Reading a minibinder interface on a nuclear transport factor 2 family protein

The binder covers a patch of helix, strand and loop on a nuclear transport factor 2 family protein from Pseudomonadota, where hydrophobic side chains mingle with charged ones. An 87-residue minibinder, it meets this surface with its third and fourth helices. All structures and binding effects here come from computation, not measurement.

Target sequence: MTDLIKADFGIRQCHARFADAVWRQDAASFAGCFAEHGEWKIAGMHFAGRGKIEEAFGQLVGRCTRVHLVTGLPMLAVEGVEVLGRSSMTEFAWMPDGTQAISIGMYHDRYVEEAGQWLFRERFWSFKYRGPIDLSAELAPTPDYGVFPERPAPDEQTYVRKA

Starting binder: SKEQVEAFVEEVKELISDGGKISAKDLYNKVKDFLKQFKKDNPDNDYIVGVTELVLESAKDIYDDNDDDKEIKQRLLNLLEGLALLV

Folding the sequences together gives this model.
């Protein structure tokens, strides 16, 4: 029987790694959030296995100039050795042609533990909204701080958006 | 453009619903031809090119992995509706 308290910690880390990989547009890290034979289901498409997921991420998210996620806390329920989840997510995307899109929806998830790490066995995306948003203000020139726990240098100045 | 995809979605809905005369094979070929042309029509938009390539691969998987004509047609329509949201 899965200990939900211990699974919840590992699952929370999985969601954090997912969001971080998306923000950094890191296809390998994104695919690494899925089990070896995990599935990503989105917009009528089904990608099975880390290789397909990595390629699909590159073609969807990797082609955006910038992406930002706001993730909701997942509701979790134990199902044998796996866990089921449902969570909301909002994605802001900037496109190469200067357009912007917001996606709002829900993920229905199944998690599994592989080699001591909790991973997505399945992520099923449902749109509640996909369309334009006005993000036309100048974006802050945010550096790529690398793979966590890499971090800003101790003496690095924070950046603020011009008024 | 999104309008091109939406117009094609409506065409596919009509083809599927009117007596079901179009075969899954003929619909798949029609979808494939549209997607190839849609990609060609947007050569400078890396996002559109990338999304369209994924949709082409998914359409092939839908056709190859299913043997139910009705299922193939419905899943191809759903795939195109997803493309319309993404573009």
């Amino acid at each position: 029987m899965t200990d939900l308290i211990k699974a919840d910690f590992g699952i929370r880390q999985c969601h954090a790694r997912f969001a971080d990989a998306v923000w950094r547009q890191d296809a390998a890290s994104f695919a690494g959030c899925f089990a070896e034979h995990g599935e990503w289901k989105i917009a009528g498409m089904h990608f099975a296995g880390r290789g397909k997921i990595e390629e699909a991420f590159g073609q969807l998210v990797g082609r955006c100039t910038r992406v930002h996620l706001v993730t909701g806390l997942p509701m979790l329920a134990v199902e044998g050795v796996e866990v089921l989840g449902r969570s909301s997510m909002t994605e802001f995307a900037w496109m190469p042609d200067g357009t912007q899109a917001i996606s709002i929806g829900m993920y229905h998830d199944r998690y599994v533990e592989e080699a001591g790490q909790w991973l997505f066995r399945e992520r099923f995306w449902s749109f509640k909204y996909r369309g334009p948003i006005d993000l036309s203000a100048e974006l802050a020139p945010t550096p790529d701080y690398g793979v966590f726990p890499e971090r800003p240098a101790p003496d690095e100045q924070t950046y603020v958006r011009k008024a | 453009s999104k309008e091109q995809v939406e117009a094609f979605v409506e065409e596919v809905k009509e083809l599927i619903s009117d007596g079901g005369k179009i075969s899954a094979k003929d619909l798949y070929n029609k979808v494939k031809d549209f997607l190839k042309q849609f990609k060609k029509d947007n050569p400078d938009n890396d996002y559109i090119v990338g999304v369209t390539e994924l949709v082409l691969e998914s359409a092939k998987d839908i056709y190859d992995d299913n043997d139910d004509d009705k299922e193939i047609k419905q899943r191809l329509l759903n795939l195109l509706e997803g493309l319309a949201l993404l573009v």

Each step makes mutations in the binder and compares the result with the parent sequence, the best design so far.

Step 1. In the binder's third helix, V49 grazes target R63, while V51 grazes target Q59 and L60. Does the V49->A/V51->I variant bind more tightly than the parent sequence?

Prediction: No, about as tightly. A49 has no lasting contact, and the longer I51 rests on target L60. Both changes are probably too modest to matter, and the parent sequence stays.

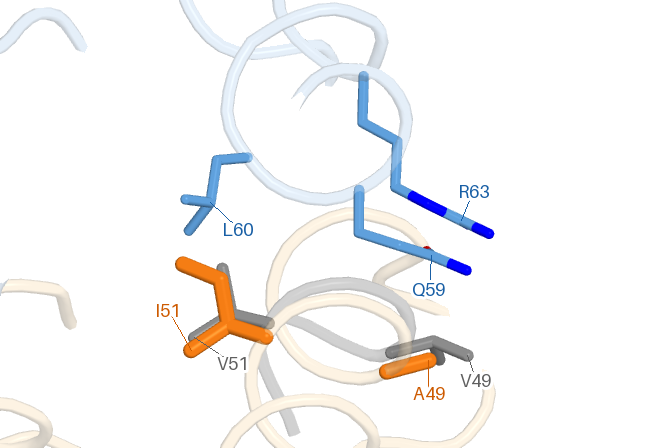
V49->A/V51->I near target Q59, L60 and R63, with old side chains gray, new ones orange and target residues blue. Here and below, any dashes link polar atoms that lie close in one sampled model; the text goes by what most predictions agree on, which may be fewer bonds.

Step 2. Binder E57, in the third helix, lies near the like charge of target E55. Binder L79, in the fourth, brushes target A43, G44 and M45. Is E57->R/L79->K deleterious to binding?

Prediction: Yes, severely. The variant cannot be placed on the target with confidence and is dropped. Lysine may suit the largely nonpolar spot beside target M45 poorly, though this step alone cannot separate the mutations.

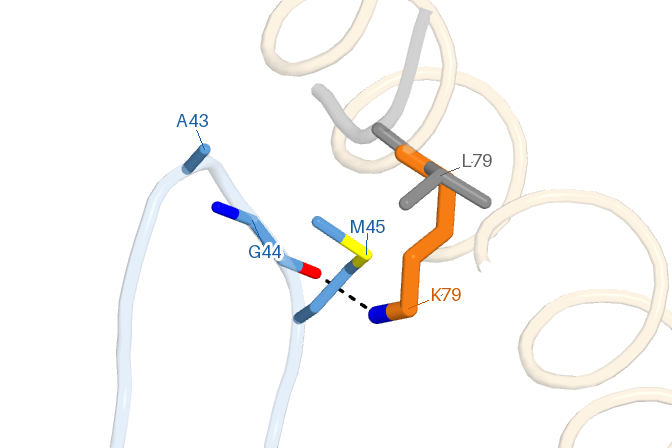
L79->K beside target A43, G44 and M45.

Step 3. Binder Y47, in the third helix, lies against target R63, C64, M95 and P96 and hydrogen-bonds to R130. Binder R75, in the fourth, has no stable contact. Does Y47->F/R75->M render the binder less effective?

Prediction: Yes, far less effective. No reliable binding arrangement emerges, and the pair is discarded. Phenylalanine lacks tyrosine's hydroxyl and methionine lacks arginine's charge, but the cause remains unclear.

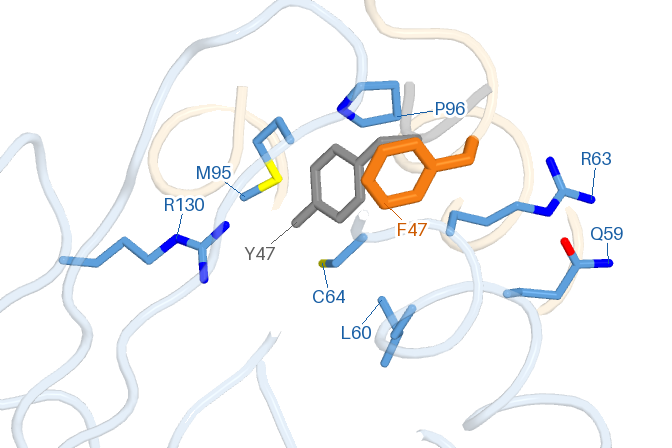
Y47->F near target R63, M95, P96 and R130, with the variant overlaid on the earlier design's pose.

Step 4. Binder D46, in the third helix, makes a backbone hydrogen bond with target R63, and binder E57 faces target E55. What is the effect of D46->E/E57->R on binding?

Prediction: Neutral. E46 keeps the backbone bond, and R57 forms a salt bridge with target E55, perhaps too exposed to water to add much. The parent sequence stands. Since R57 is tolerated here, L79->K becomes the likelier cause of the loss in step 2.

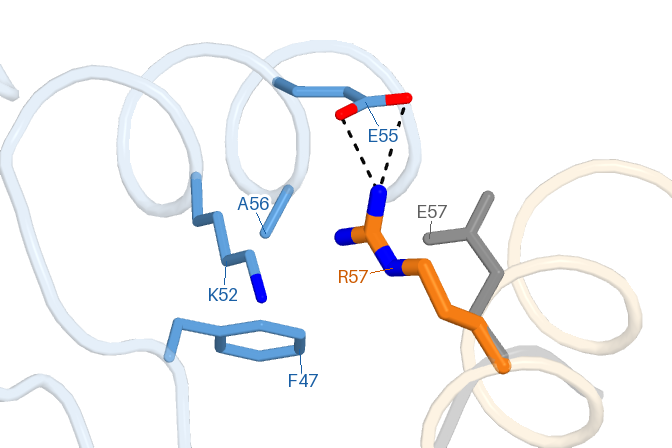
E57->R near target F47, K52, E55 and A56.

Step 5. Binder L79 skims target A43 to M45. Near the end of the same helix, binder L86 rests on target A43 and makes a backbone hydrogen bond with R130. How does L79->W/L86->Y rate as a modification?

Prediction: Very harmful, most likely. W79 lies on target M45, H46 and F47, and Y86 on target L60, F127 and R130. Binder N78 and G82 gain contacts with target G44 and A43, respectively, but binder positions 47 and 86 both lose their hydrogen bonds to R130. The bulky rings may force the helix to sit differently. Neither is kept.

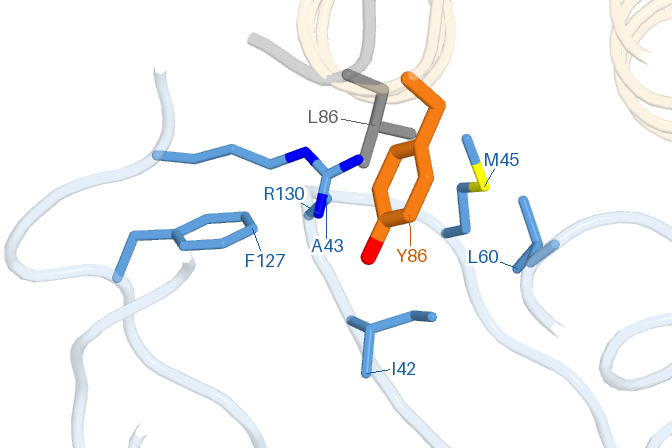
L86->Y among target A43, M45, L60, F127 and R130.

Step 6. Binder D46 bonds through the backbone with target R63, and binder E57 sits close to target E55. What is the binding outcome of D46->S/E57->G?

Prediction: No meaningful shift. S46 preserves the backbone bond, while G57 has no persistent contact. Removing the like charge brings no evident gain, so the repulsion is probably weak. The parent sequence is unchanged.

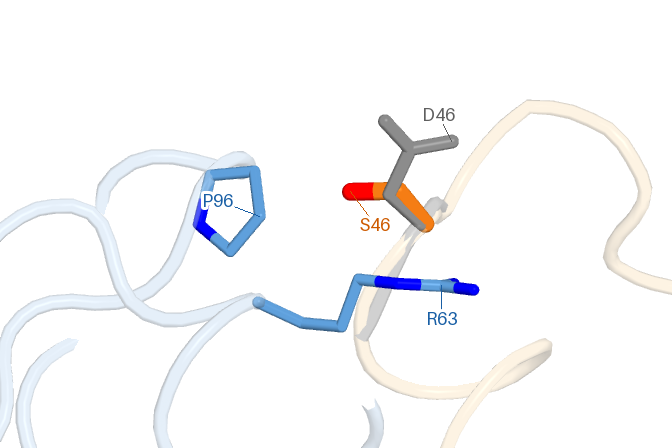
D46->S near target R63 and P96.

Step 7. Binder Y47 touches target R63, C64, M95, P96 and R130, binder R75 has no regular partner, and binder L79 grazes target A43 to M45. Does Y47->W/R75->I/L79->N bind more tightly than the parent sequence?

Prediction: No, less tightly. W47 settles against target L60, R63 and M95, I75 makes no lasting contact, and N79 hydrogen-bonds to the backbone of target G44. Binder V55 also gains packing on target M45. Losing leucine at 79 is a plausible cost, though any of the three mutations could contribute. The variant is set aside.

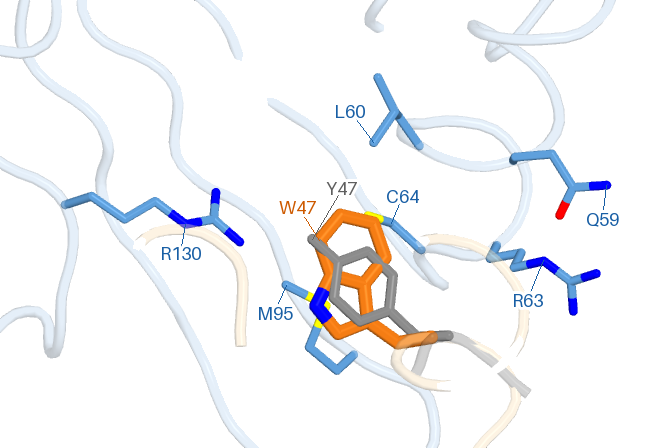
Y47->W near target L60, R63, M95 and R130, with the old binder overlaid on the new pose.

Step 8. Binder E57 neighbors target E55. In the fourth helix, binder L85 leans on target F127 and makes a backbone hydrogen bond with R130. Is E57->K/L85->Y deleterious to binding?

Prediction: No, it is neutral. K57 pairs with target E55, and Y85 keeps the old contacts while adding packing on R130. Position 85 seems to have room for a ring, but the parent sequence remains.

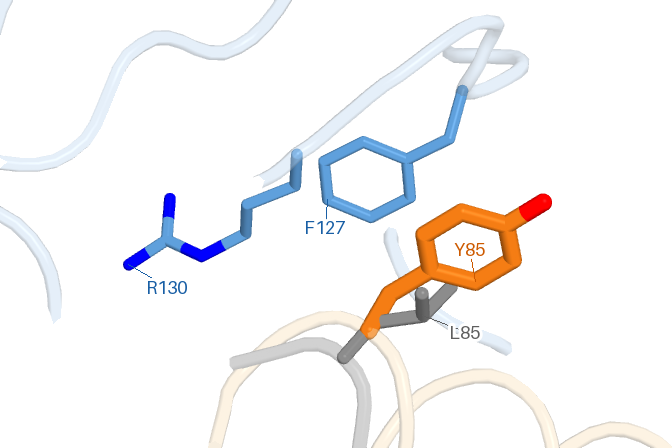
L85->Y beside target F127 and R130.

Step 9. Binder Y47 and L86 both hydrogen-bond with target R130 and rest against nonpolar residues, while binder L79 brushes target A43 to M45. Does Y47->E/L79->Y/L86->E render the binder less effective?

Prediction: Yes, much less effective. The complex has no dependable structure, and the mutations are dropped. Glutamate might seem a good match for nearby arginines, but burying charge against nonpolar surface is usually costly. That may be the trouble here, as may the ring at 79.

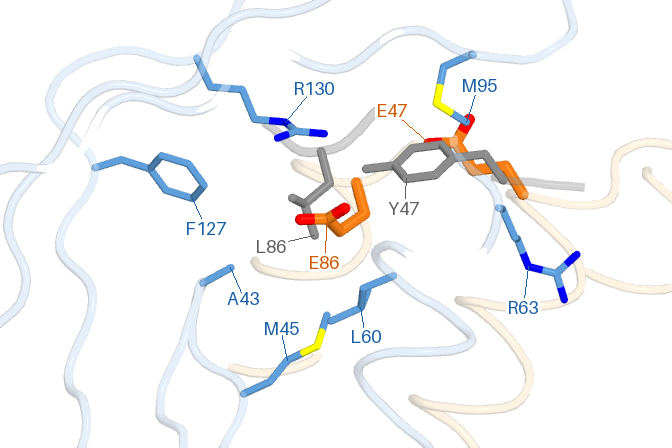
Y47->E/L86->E near target A43, R63, M95, F127 and R130.

Step 10. Binder E53, in the third helix, grazes target Q59 and R63. Binder L85 and L86 rest on target F127 and A43, respectively, and both make backbone bonds with R130. What is the effect of E53->Q/L85->F/L86->A or two?

Prediction: Strongly negative. Q53 has no stable contact, and F85 spreads over target F127, Y129 and R130 without the backbone bond. A86 keeps its bond but loses the packing on A43. Binder V55 and L79 both gain contact with target M45. Since a ring at 85 is tolerated in step 8, shrinking L86 is the leading suspect. Nothing carries forward.

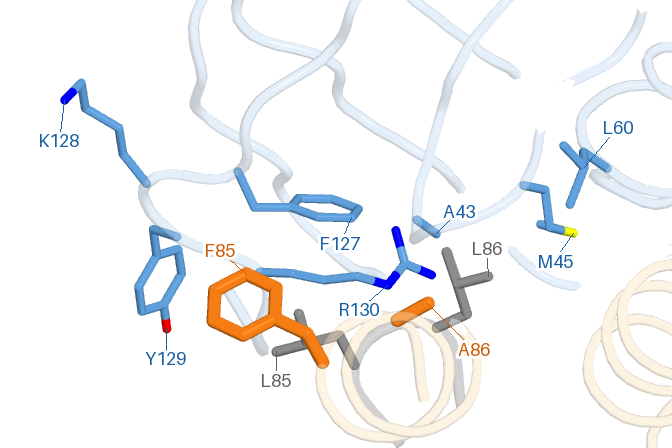
L85->F/L86->A near target A43, F127, Y129 and R130.

Step 11. Binder Y47 spans target R63, C64, M95 and P96 and bonds to R130. Binder V55, in the same helix, only just reaches target M45. How does Y47->N/V55->L rate?

Prediction: Neutral, most likely. N47 holds no steady contact, and binder L86 loses its backbone bond with target R130. However, binder L55 and L79 press on target M45, and binder R75 on target H46, which may compensate. The parent sequence stays, although its tyrosine appears dispensable.

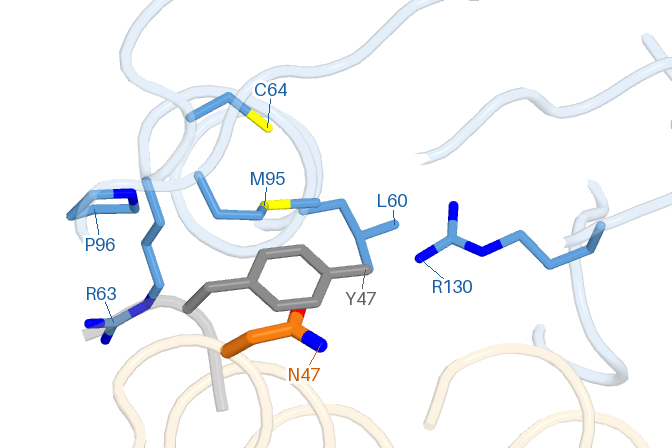
Y47->N near target R63, C64, M95, P96 and R130.

Step 12. Binder D46 has its backbone bond with target R63, and binder E57 is near target E55. What is the binding outcome of D46->N/E57->K?

Prediction: No appreciable shift. N46 retains the bond, and K57 forms a salt bridge with target E55. Neither position seems sensitive to charge, and the parent sequence holds.

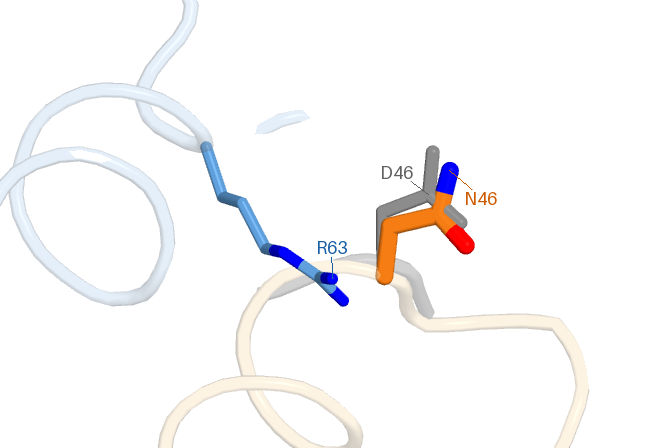
D46->N beside target R63.

Step 13. Binder E10, in the first helix, and E81, in the fourth, have no stable target contacts. Binder L85 meets target F127 and makes a backbone bond with R130. Does E10->A/E81->K/L85->I bind more tightly than the parent sequence?

Prediction: Yes, more tightly. A10 and K81 have no steady contacts either. I85 keeps the old ones and adds packing on target R130, while binder L86 gains target F127 and R130, and binder L79 gains target M45. The branched isoleucine may seat the helix more snugly, though the two charge changes could also help. This variant becomes the parent sequence.

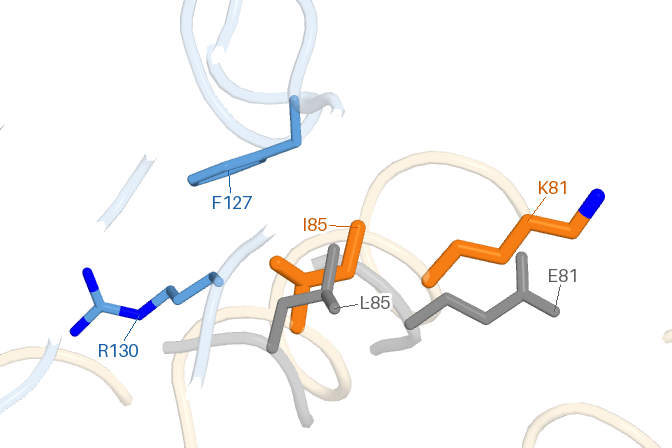
E81->K/L85->I with target F127 and R130.

Step 14. In the new parent sequence, Y47 rests on target M95 and hydrogen-bonds to R130, while E53 skims target Q59 and R63. Is Y47->L/E53->N deleterious to binding?

Prediction: No, it is neutral. L47 only brushes target Q59, L60, R63 and M95, and N53 has no lasting contact. As in step 11, the tyrosine's hydrogen bond seems expendable, so its loss alone hardly explains step 3. The parent sequence is retained.

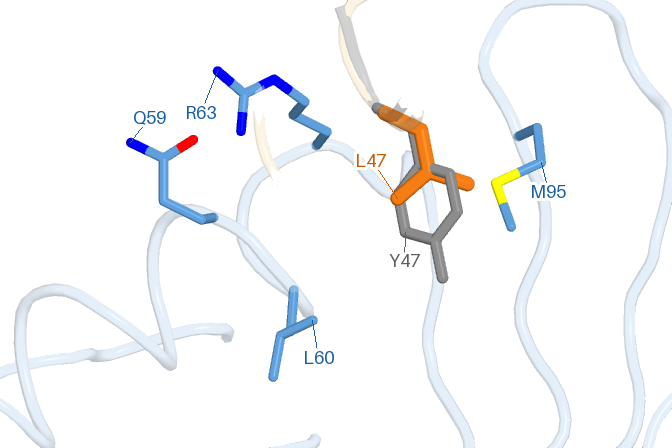
Y47->L near target Q59, L60, R63 and M95, with the old binder overlaid on the new pose.

Step 15. Binder D46 makes a backbone bond with target R63, and binder Y47 touches target M95 and bonds to R130. Does D46->Y/Y47->W render the binder less effective?

Prediction: No, more effective. Y46 keeps the backbone bond and also lies against target R63. W47 hydrogen-bonds to the backbone of target L60 and nestles against R63, M95 and P96. Aromatic rings pair well with arginine, which may explain the gain. W47 also appears in the poorer variant of step 7, so its value may depend on the accompanying mutations. Both mutations are kept.

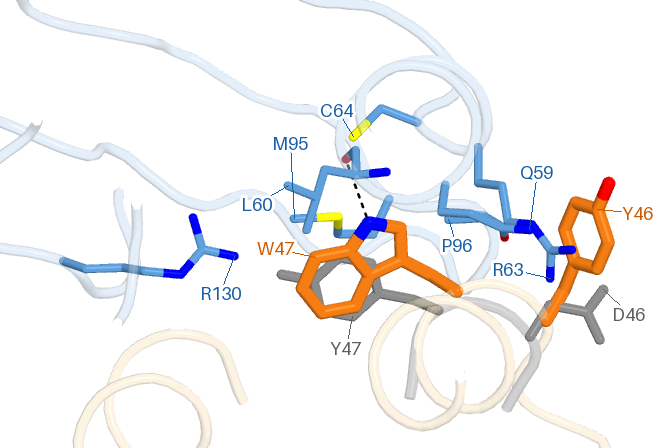
D46->Y/Y47->W near target L60, R63, M95, P96 and R130.

The best design overall carries E10->A/D46->Y/Y47->W/E81->K/L85->I. It is predicted to bind far better than the starting binder, with a confidently modelled interface.

Final binder: SKEQVEAFVAEVKELISDGGKISAKDLYNKVKDFLKQFKKDNPDNYWIVGVTELVLESAKDIYDDNDDDKEIKQRLLNLLKGLAILV

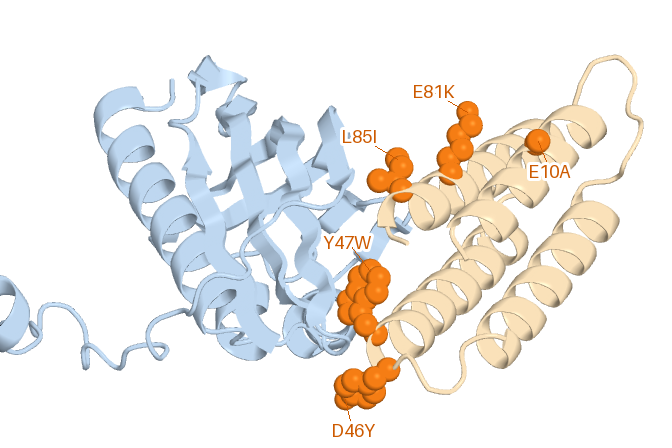
The final complex, with the target pale blue, the binder pale orange and side chains that differ from the start as orange spheres.

On the binder's third helix, the predictions favor aromatic side chains at 46 and 47, together covering target R63, M95 and P96. Binder L54 lies on target F47, A56, Q59 and L60, binder S58 meets target M45, and binder D61 forms a salt bridge with target K52, though none of these three is tested by mutation.

On the fourth helix, they favor medium-sized aliphatic side chains: L79 on target M45, I85 on target F127 and R130, and L86 on target A43 and R130, with 85 and 86 also making backbone bonds to R130. Binder R75 packs against and hydrogen-bonds to target H46.

The predictions argue against charged, polar or aromatic replacements at 79, against shrinking, enlarging or charging 86, and against hydrophobic replacements at 75. Every such variant is predicted to bind worse, although each carries other mutations too. A salt bridge from binder position 57 to target E55 brings no predicted benefit, and extra contacts alone are no guarantee of a better design.